# Reading an antibody's footprint on a DUF4248 domain, one edit at a time

The surface we are looking at today is made of helix faces and a loose chain end. Our target is a DUF4248 domain-containing protein from Bacteroides, and the binder, an antibody Fv, covers parts of its helices, a few loop residues and the tail at its C-terminus.

The target sequence: MEEKFKPKSYSKTELSRKYNPHLCDRSAQRTLMKWIEHNKELSEQLICTGFSKMDRLFTPRQVQLIVSFLGEP

The starting binder, VH and VL: VH: QVQLQESGPGLVAPSQSLSITCTVSGFSLTFNNVNWVRQPPGKGLEWLGMINSEDFSRYNSALKSRLSISKDNSKSQVFLKMNSLHTDDTARYYCARIKIQVLHYWGQGTTVTVSS VL: DIVLTQSPASLSASVGETVTITCRASGNLDDQLAWYQQKQGKSPQLLVYYGDIRADGVPSRFSGSGSGTQYSLKINSLQPDDFGSYYCQHFDSDQTFGGGTKLEIK

The two are predicted to dock like this:
Amino acid sequence: MEEKFKPKSYSKTELSRKYNPHLCDRSAQRTLMKWIEHNKELSEQLICTGFSKMDRLFTPRQVQLIVSFLGEP
Amino acid sequence: QVQLQESGPGLVAPSQSLSITCTVSGFSLTFNNVNWVRQPPGKGLEWLGMINSEDFSRYNSALKSRLSISKDNSKSQVFLKMNSLHTDDTARYYCARIKIQVLHYWGQGTTVTVSS
Amino acid sequence: DIVLTQSPASLSASVGETVTITCRASGNLDDQLAWYQQKQGKSPQLLVYYGDIRADGVPSRFSGSGSGTQYSLKINSLQPDDFGSYYCQHFDSDQTFGGGTKLEIK
Repeated sequence: MEEKFKPKSYSKTELSRKYNPHLCDRSAQRTLMKWIEHNKELSEQLICTGFSKMDRLFTPRQVQLIVSFLGEP
Repeated sequence: QVQLQESGPGLVAPSQSLSITCTVSGFSLTFNNVNWVRQPPGKGLEWLGMINSEDFSRYNSALKSRLSISKDNSKSQVFLKMNSLHTDDTARYYCARIKIQVLHYWGQGTTVTVSS
Repeated sequence: DIVLTQSPASLSASVGETVTITCRASGNLDDQLAWYQQKQGKSPQLLVYYGDIRADGVPSRFSGSGSGTQYSLKINSLQPDDFGSYYCQHFDSDQTFGGGTKLEIK
């Protein structure tokens, strides 16, 4: 059974762990941010929401955008 | 249980349009990215395009002028339309759902033959 | 536009042998490469993603390696069930597939 993903706010660490549960927190965060940066359309839409790479949290809208482009964790 | 199932016309004449429906279950189109891939007989896989939950669409640049992808969230359906068919558009057409950026779940595919 | 070149296009091998299939890219993929297996008459199935991460349920005799512009899929100790076609794929905003490798078991 696939675990149901909830569209809520996540810390950068929390969402990163969901995408890469086998990596340590630092590596998981770095990897997720690399995936976001590599996806030009996702990056542009996140910037339009006011996202900064210094942010520690993703808003529910930002989580929705990330999942819409990268798929569910 | 995640499932995708393609339904298409089977046989279509050249110069006509192709319409294929991907019906999904076990996941929501309000959260997911669905892709289309085709495979001509005896040949390799060719990506056609995608639509995501934000209704953003992207297409294979070589086919872009002939392709349209749309969806109906309430019916759990994604639609592929291709205009101006040629015989070399004969292929098995798949829809697939991404997870962690990769084509993790595939439908069984539907064969479309373009012939006079 | 990234072009993926798979080699060999086809090969035959015996059960128990080890084979390696390669995928060469025209530009840096930054590890955004996946491998799929397609058994005859079936849909493709994911084997490996991000160059070297095995998908759930994939036997450890399948392994991916490589970086940059050159990637490999190695299949140790071939089983009869391993015959079919193998495709590499670059996943980015666009999706690009290699031409495929057909593996025939003697």

Residues are numbered sequentially along each chain. On the target, one helix offers K34, W35, H38 and E41, another offers R61, Q64, S68, F69 and L70, and the tail adds G71, E72 and P73. In the starting model, VH does most of the work. Its E54 forms a salt bridge with target R61, F56 packs against E41 and F69, R97 pairs with E72, and the third loop runs along L70 and the tail. VL sits over W35 and H38, mainly through Q32 and Y50.

Structures and outcomes here are all computed; no experiment has confirmed whether any edit strengthens or weakens binding. Each design changes the template, meaning the best design so far, and replaces it only if it is predicted to do better.

## 1. VL D92→S

We begin at the edge of the VL footprint. D92, in the third loop, makes only marginal contact with target H38, and the edit swaps its acid for a small, neutral serine.

The design scores level with the template, which stays. S92 has no lasting contact of its own. Elsewhere, VH I100 loses a backbone hydrogen bond to L70, while VH N52 gains one to S68. Probably little changes because D92 was contributing little to begin with.

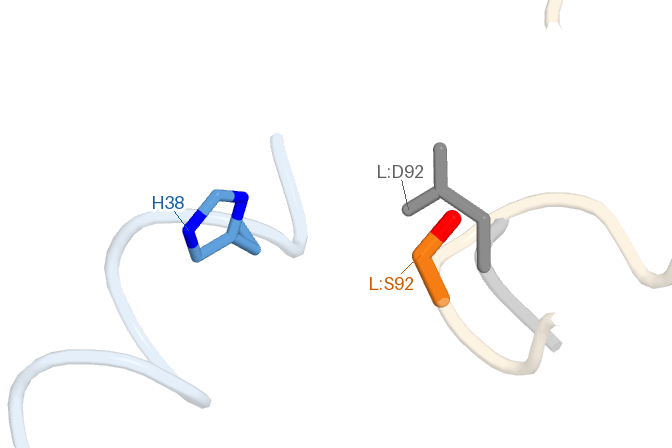
VL D92→S beside target H38, with the old side chain gray, the new one orange and the target blue. Here and below, any dashes link polar atoms that lie close in one sampled model; the description keeps to bonds found in a majority of the models.

## 2. VH I100→R

Now the third VH loop. I100 packs on target Y19, W35 and P73, and its backbone bonds with L70 and E72. The edit replaces a greasy side chain with a long, charged one.

This design scores above the template and becomes the new one. R100 keeps both backbone bonds and the packing on P73, and its side chain now hydrogen-bonds to the backbone of K18. The contacts with Y19 and W35 fade, and VH E54 drops its bond to Q64. A plausible reading is that a long polar side chain can use the exposed backbone here in a way isoleucine cannot.

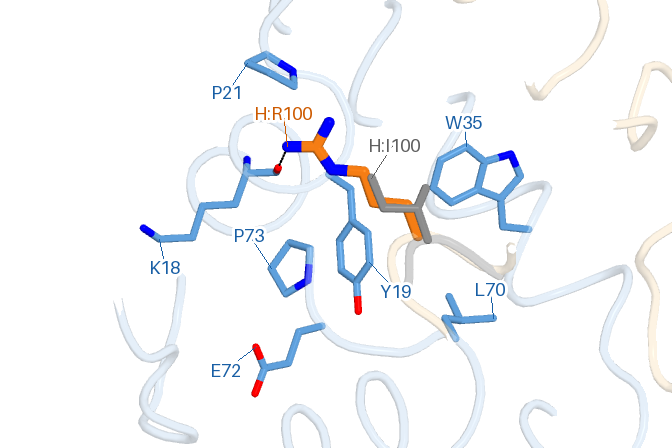
VH I100→R with target residues K18, Y19, P21, W35, L70, E72 and P73.

## 3. VH N52→D

N52 lies in the second VH loop, packed on target S68. The edit to aspartate hardly alters the size but adds a negative charge.

The edit is predicted to destabilize the complex, and by a wide margin, so the template holds. The model does not place D52 reliably, so its contacts cannot be read. With size nearly constant, the added charge is the likeliest culprit.

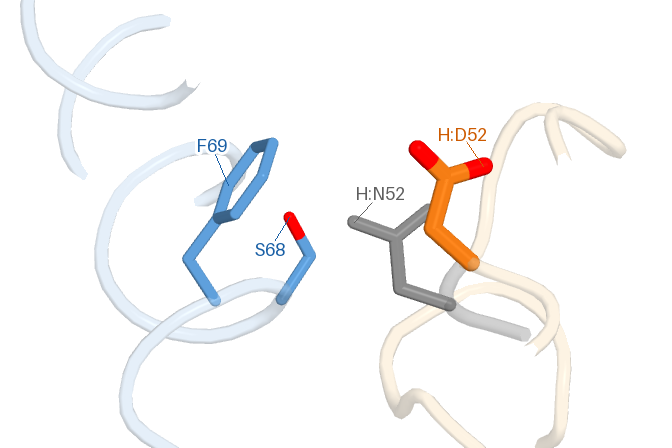
VH N52→D with target residues S68 and F69.

## 4. VH F56→A

A few residues along, F56 lays its aromatic ring against target E41 and F69. The edit cuts that ring down to a methyl group.

The score falls far below the template, which is kept. A56 reaches nothing steadily. VH N33 also loses a hydrogen bond to the backbone of F69, and VH E54 no longer packs on L65; a new contact between VH N32 and E72 does not make up for it. The loss of a large hydrophobic surface probably explains much of the drop.

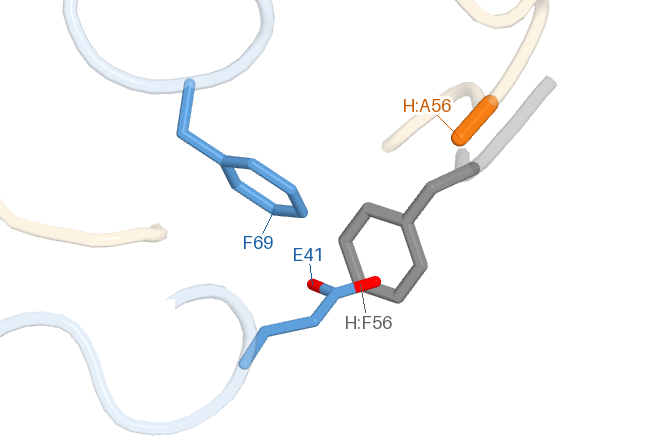
VH F56→A with target residues E41 and F69.

## 5. VH F31→I with VH I98→L

Two edits arrive together. F31, in the first VH loop, packs on target P7 and Q64; I98, in the third, packs on G71. Both replacements are hydrophobic.

Together they are predicted to stabilize the complex, and the pair enters the template. I31 keeps P7 but lets go of Q64, while L98 touches L70 as well as G71. Around them, VH S53 and E54 each gain a hydrogen bond to Q64, and VH N32 packs on E72. Perhaps the smaller residue at 31 leaves Q64 free for these polar partners, but the design cannot say which edit matters more.

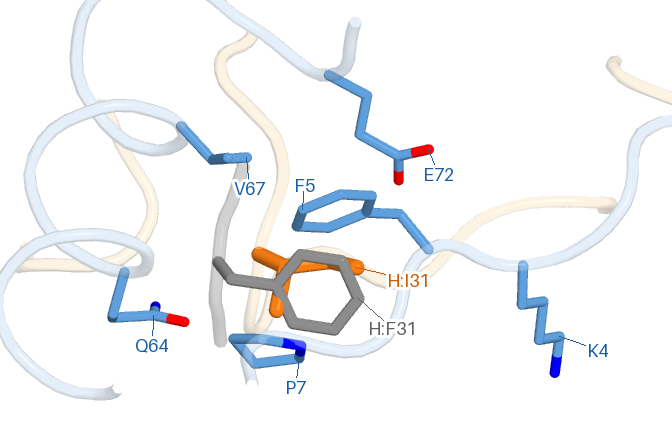
VH F31→I with target residues K4, F5, P7, Q64, V67 and E72.

## 6. VH F56→Y

Back to F56, still packed on target E41 and F69. This time the ring stays and gains a hydroxyl.

The result is a tie, and the template is unchanged. Y56 packs on the same two residues and the hydroxyl picks up no new partner. The aromatic ring appears to be what this position needs.

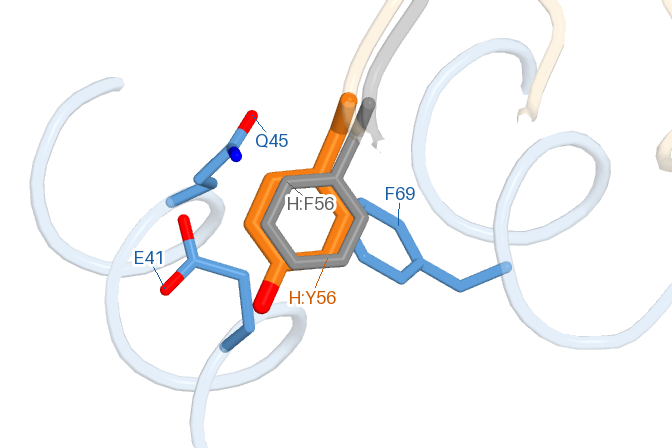
VH F56→Y with target residues E41, Q45 and F69.

## 7. VH S53→T with VH R100→Y

In the current template S53 hydrogen-bonds to target Q64. R100 bonds to the backbone of K18, packs on Y19, P21 and P73, and keeps its backbone bonds to L70 and E72. The edits make S53 slightly bulkier and R100 aromatic.

This design scores far below the template, and neither edit is carried forward. T53 moves its contact to S68 and loses Q64. Y100 still packs on Y19 and P73, but gives up the K18 bond and the backbone bond to L70. Lost polar contacts are a reasonable suspect, though the two edits cannot be separated.

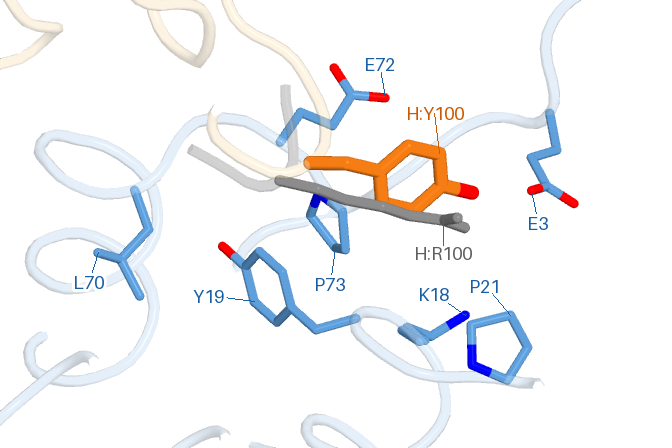
VH R100→Y with target residues E3, K18, Y19, P21, L70, E72 and P73.

## 8. VH R58→L

R58, at the far end of the second VH loop, has no lasting target contact in this template. The edit removes its positive charge.

The predicted binding barely moves, and the template remains. L58 finds no contact either, though VH R100 stops packing on Y19. Trading one idle side chain for another would be expected to cost little.

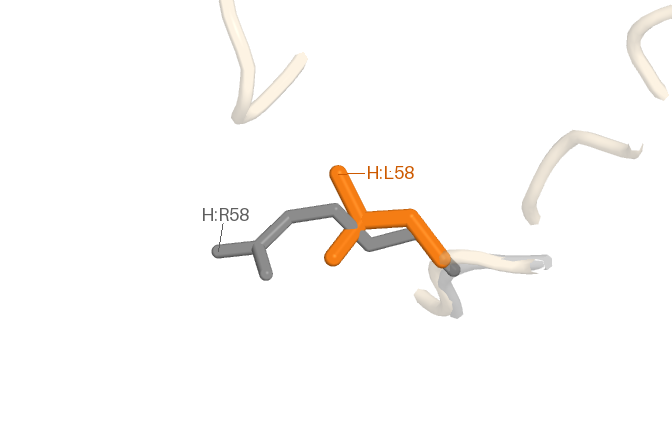
VH R58→L, with no target residue close enough to be drawn.

## 9. VL S93→M

S93 brushes against target H38, N39 and K40. Methionine is much longer and more hydrophobic.

The design matches the template without displacing it. M93 does pack on N39 and E41, and VL Y50 gains a hydrogen bond to W35, yet the prediction registers no benefit. Greasy contact with such polar residues may simply be worth little.

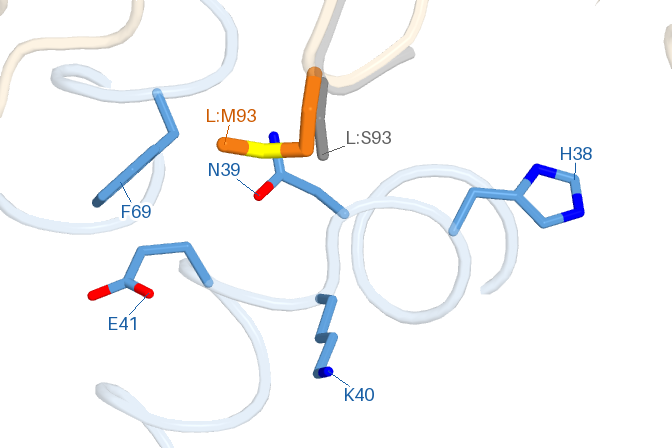
VL S93→M with target residues H38, N39, K40, E41 and F69.

## 10. VL D31→A

D31, in the first VL loop, comes only marginally near target K34. Alanine removes the charge and most of the side chain.

Again the score is about even, so the template carries on. A31 makes no steady contact, and VH R100 loses its packing on Y19. Although D31 and K34 carry opposite charges, the model shows no firm pairing to lose.

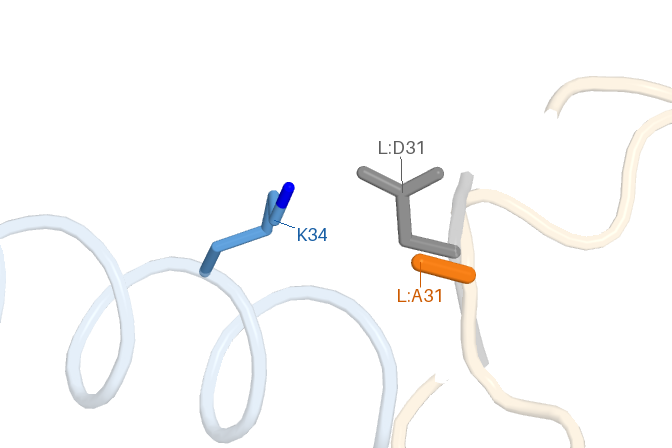
VL D31→A with target residue K34.

## 11. VH S53→L with VL Y50→L

One edit falls on each chain. VH S53 hydrogen-bonds to target Q64, and VL Y50 packs on W35. Both become leucine.

The pair is predicted to destabilize the complex, and the template survives. L53 packs on Q64 and S68 but cannot hydrogen-bond through its side chain; L50 packs on T31 and W35. The backbone bond from VH T30 to Q64 also disappears. More packing does not rescue the design, possibly because polar contacts around Q64 are lost, but the blame cannot be divided.

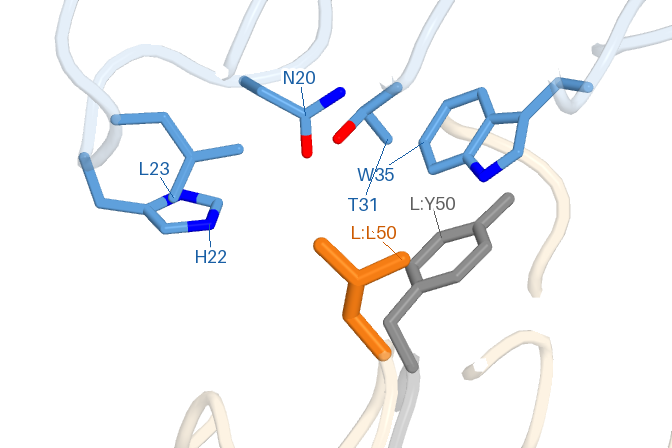
VL Y50→L with target residues N20, H22, L23, T31 and W35.

## 12. VH R100→S with VH Y105→R

R100 has the same contacts as before: the K18 backbone, Y19, P21 and P73, plus its own backbone bonds. Y105 hydrogen-bonds to target E2. The edits shorten the first and give the second a positive charge.

Overall the score holds steady, and the template stays in place. S100 keeps only the backbone bonds to L70 and E72, and R105 finds no steady partner. VH K99 loses its salt bridge with E2 but bonds to the backbone of P73, while VH R58 forms a salt bridge with E41. These gains may offset the losses, so R100's side chain looks helpful rather than indispensable.

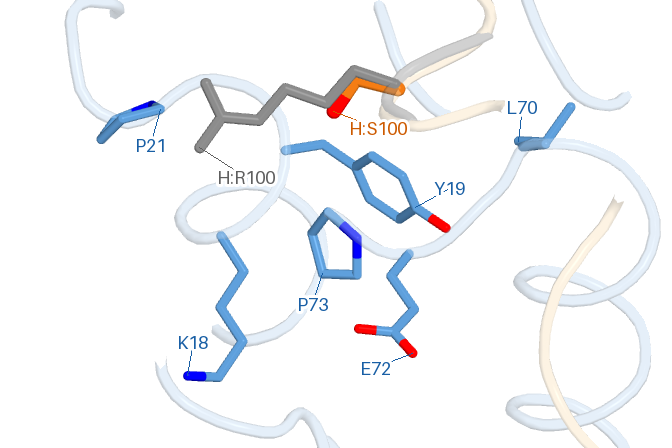
VH R100→S with target residues K18, Y19, P21, L70, E72 and P73.

## 13. VH S53→Y with VL Y50→F

The same two positions return. S53 still bonds to target Q64, and Y50 still packs on W35. Now S53 becomes a large aromatic, and Y50 loses its hydroxyl.

The design lands far below the template, which is retained. Y53 packs on Q64 without the hydrogen bond, and F50 keeps W35. Nearby, VH N52 loses its bond to the backbone of S68 and VH E54 its bond to Q64. Bulk at 53 may disturb this polar cluster, although the pairing leaves that unproven.

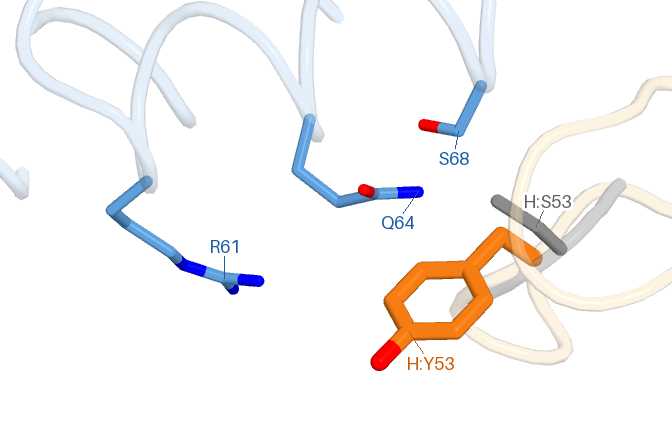
VH S53→Y with target residues R61, Q64 and S68.

## 14. VH K99→F

K99 forms a salt bridge with target E2 and packs on P73. Phenylalanine offers a ring and no charge.

The design scores below the template and is set aside. F99 packs on E72 and P73, but the E2 salt bridge is gone. VH R97 and Y105 also lose their contacts with E2, and R100 loses a backbone bond to L70. Beside acidic residues, a positive charge is likely the better fit.

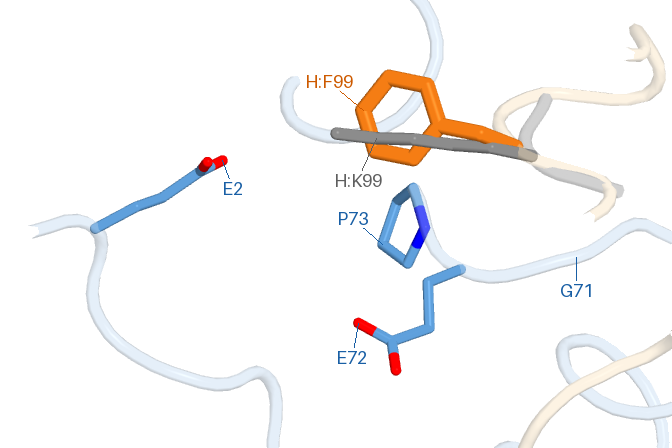
VH K99→F with target residues E2, G71, E72 and P73.

## 15. VL D30→N

D30 forms a salt bridge with target K34 and a hydrogen bond with H38, packing on both. Asparagine is similar in size but neutral.

The prediction sees no real difference, and the template stands. N30 packs on H38 alone, and VL Q32 loses its own packing there. The contacts do not explain why losing a salt bridge costs so little.

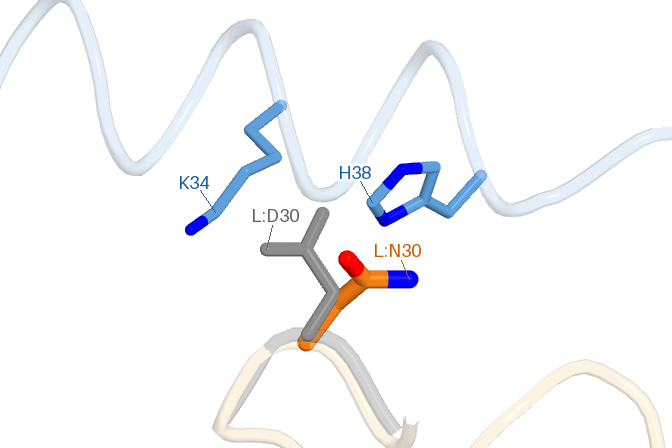
VL D30→N with target residues K34 and H38.

## 16. VL Q32→F

Next door, Q32 packs on target H38. The edit replaces a polar side chain with an aromatic ring.

The edit is predicted to stabilize the complex, and the design becomes the template. F32 spreads over K34, W35 and H38. VL Y50 adds a hydrogen bond to K34 and packing on T31, and VL D30 gains a backbone bond to K34; VH E54 loses its bond to Q64. An aromatic ring probably suits a patch that includes W35 and H38.

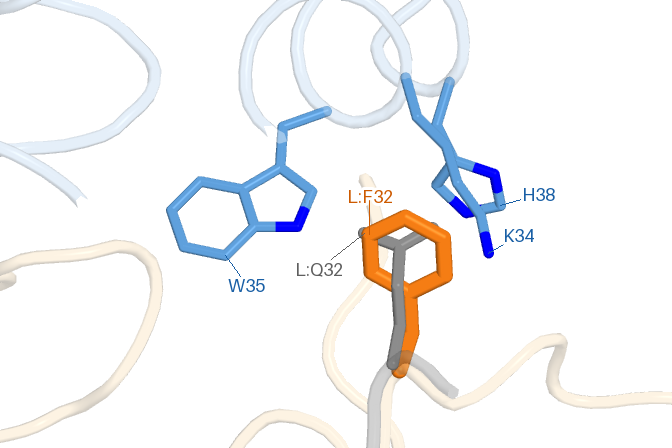
VL Q32→F with target residues K34, W35 and H38.

## 17. VL D30→N, with F32 in place

The earlier edit is repeated on the new template, where D30 has a salt bridge, a backbone hydrogen bond and packing, all with target K34.

Once more the score hardly shifts, and the template is not replaced. N30 turns to H38, and F32 loses its packing on K34. In both settings, the charge at D30 seems dispensable.

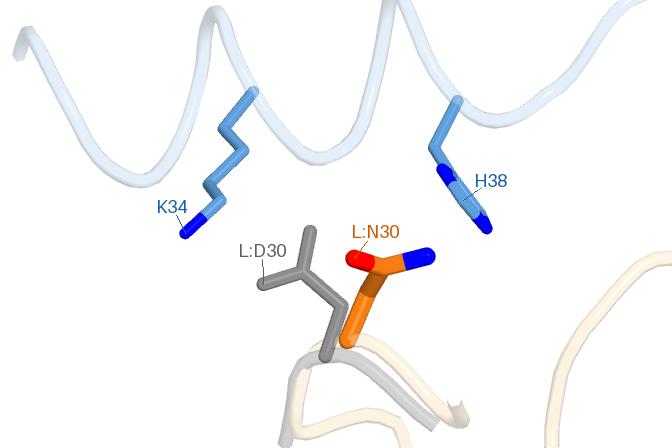
VL D30→N with target residues K34 and H38.

## What this target wants

The best design is therefore the one from the sixteenth round, carrying VH F31→I, I98→L and I100→R with VL Q32→F. It is predicted to be far better than the start.

The final binder, VH and VL: VH: QVQLQESGPGLVAPSQSLSITCTVSGFSLTINNVNWVRQPPGKGLEWLGMINSEDFSRYNSALKSRLSISKDNSKSQVFLKMNSLHTDDTARYYCARLKRQVLHYWGQGTTVTVSS VL: DIVLTQSPASLSASVGETVTITCRASGNLDDFLAWYQQKQGKSPQLLVYYGDIRADGVPSRFSGSGSGTQYSLKINSLQPDDFGSYYCQHFDSDQTFGGGTKLEIK

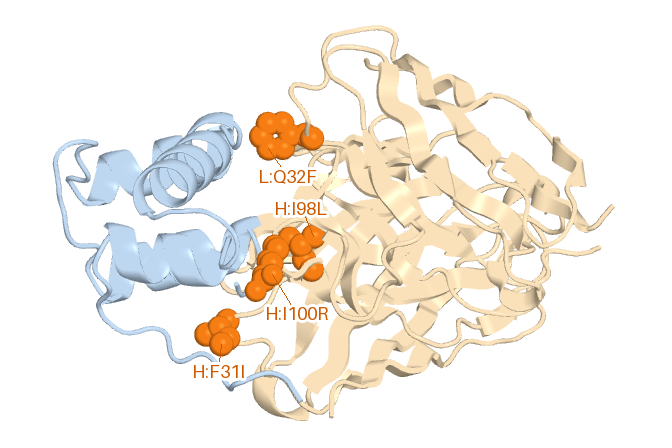
The whole final complex, target pale blue and binder pale orange, with side chains that differ from the start as orange spheres.

The predictions favor an aromatic ring at VH 56, against target E41 and F69: tyrosine equals phenylalanine, and alanine fails badly. They favor a neutral side chain at VH 52 by S68, where aspartate is strongly disfavored. At VH 53, small serine bonded to Q64 looks safest; threonine, leucine and tyrosine all sit in weaker designs, though always beside a second edit.

Near the acidic E2 and E72, keep the positive charge at VH 99. Arginine at VH 100 improves on isoleucine by reaching the K18 backbone, but serine holds level when paired with Y105→R, so treat it as a preference. Isoleucine at VH 31 and leucine at VH 98 are favored only as a pair.

On VL, put an aromatic at 32, over K34, W35 and H38. Y50 belongs to the same patch, but its replacements were never tested alone. VL 30, 31, 92 and 93 tolerate the edits tried, as does VH 58, so they are poor places to expect large gains. Above all, avoid trading polar contacts near Q64 or E2 for greasy bulk, and avoid stripping the ring from VH 56.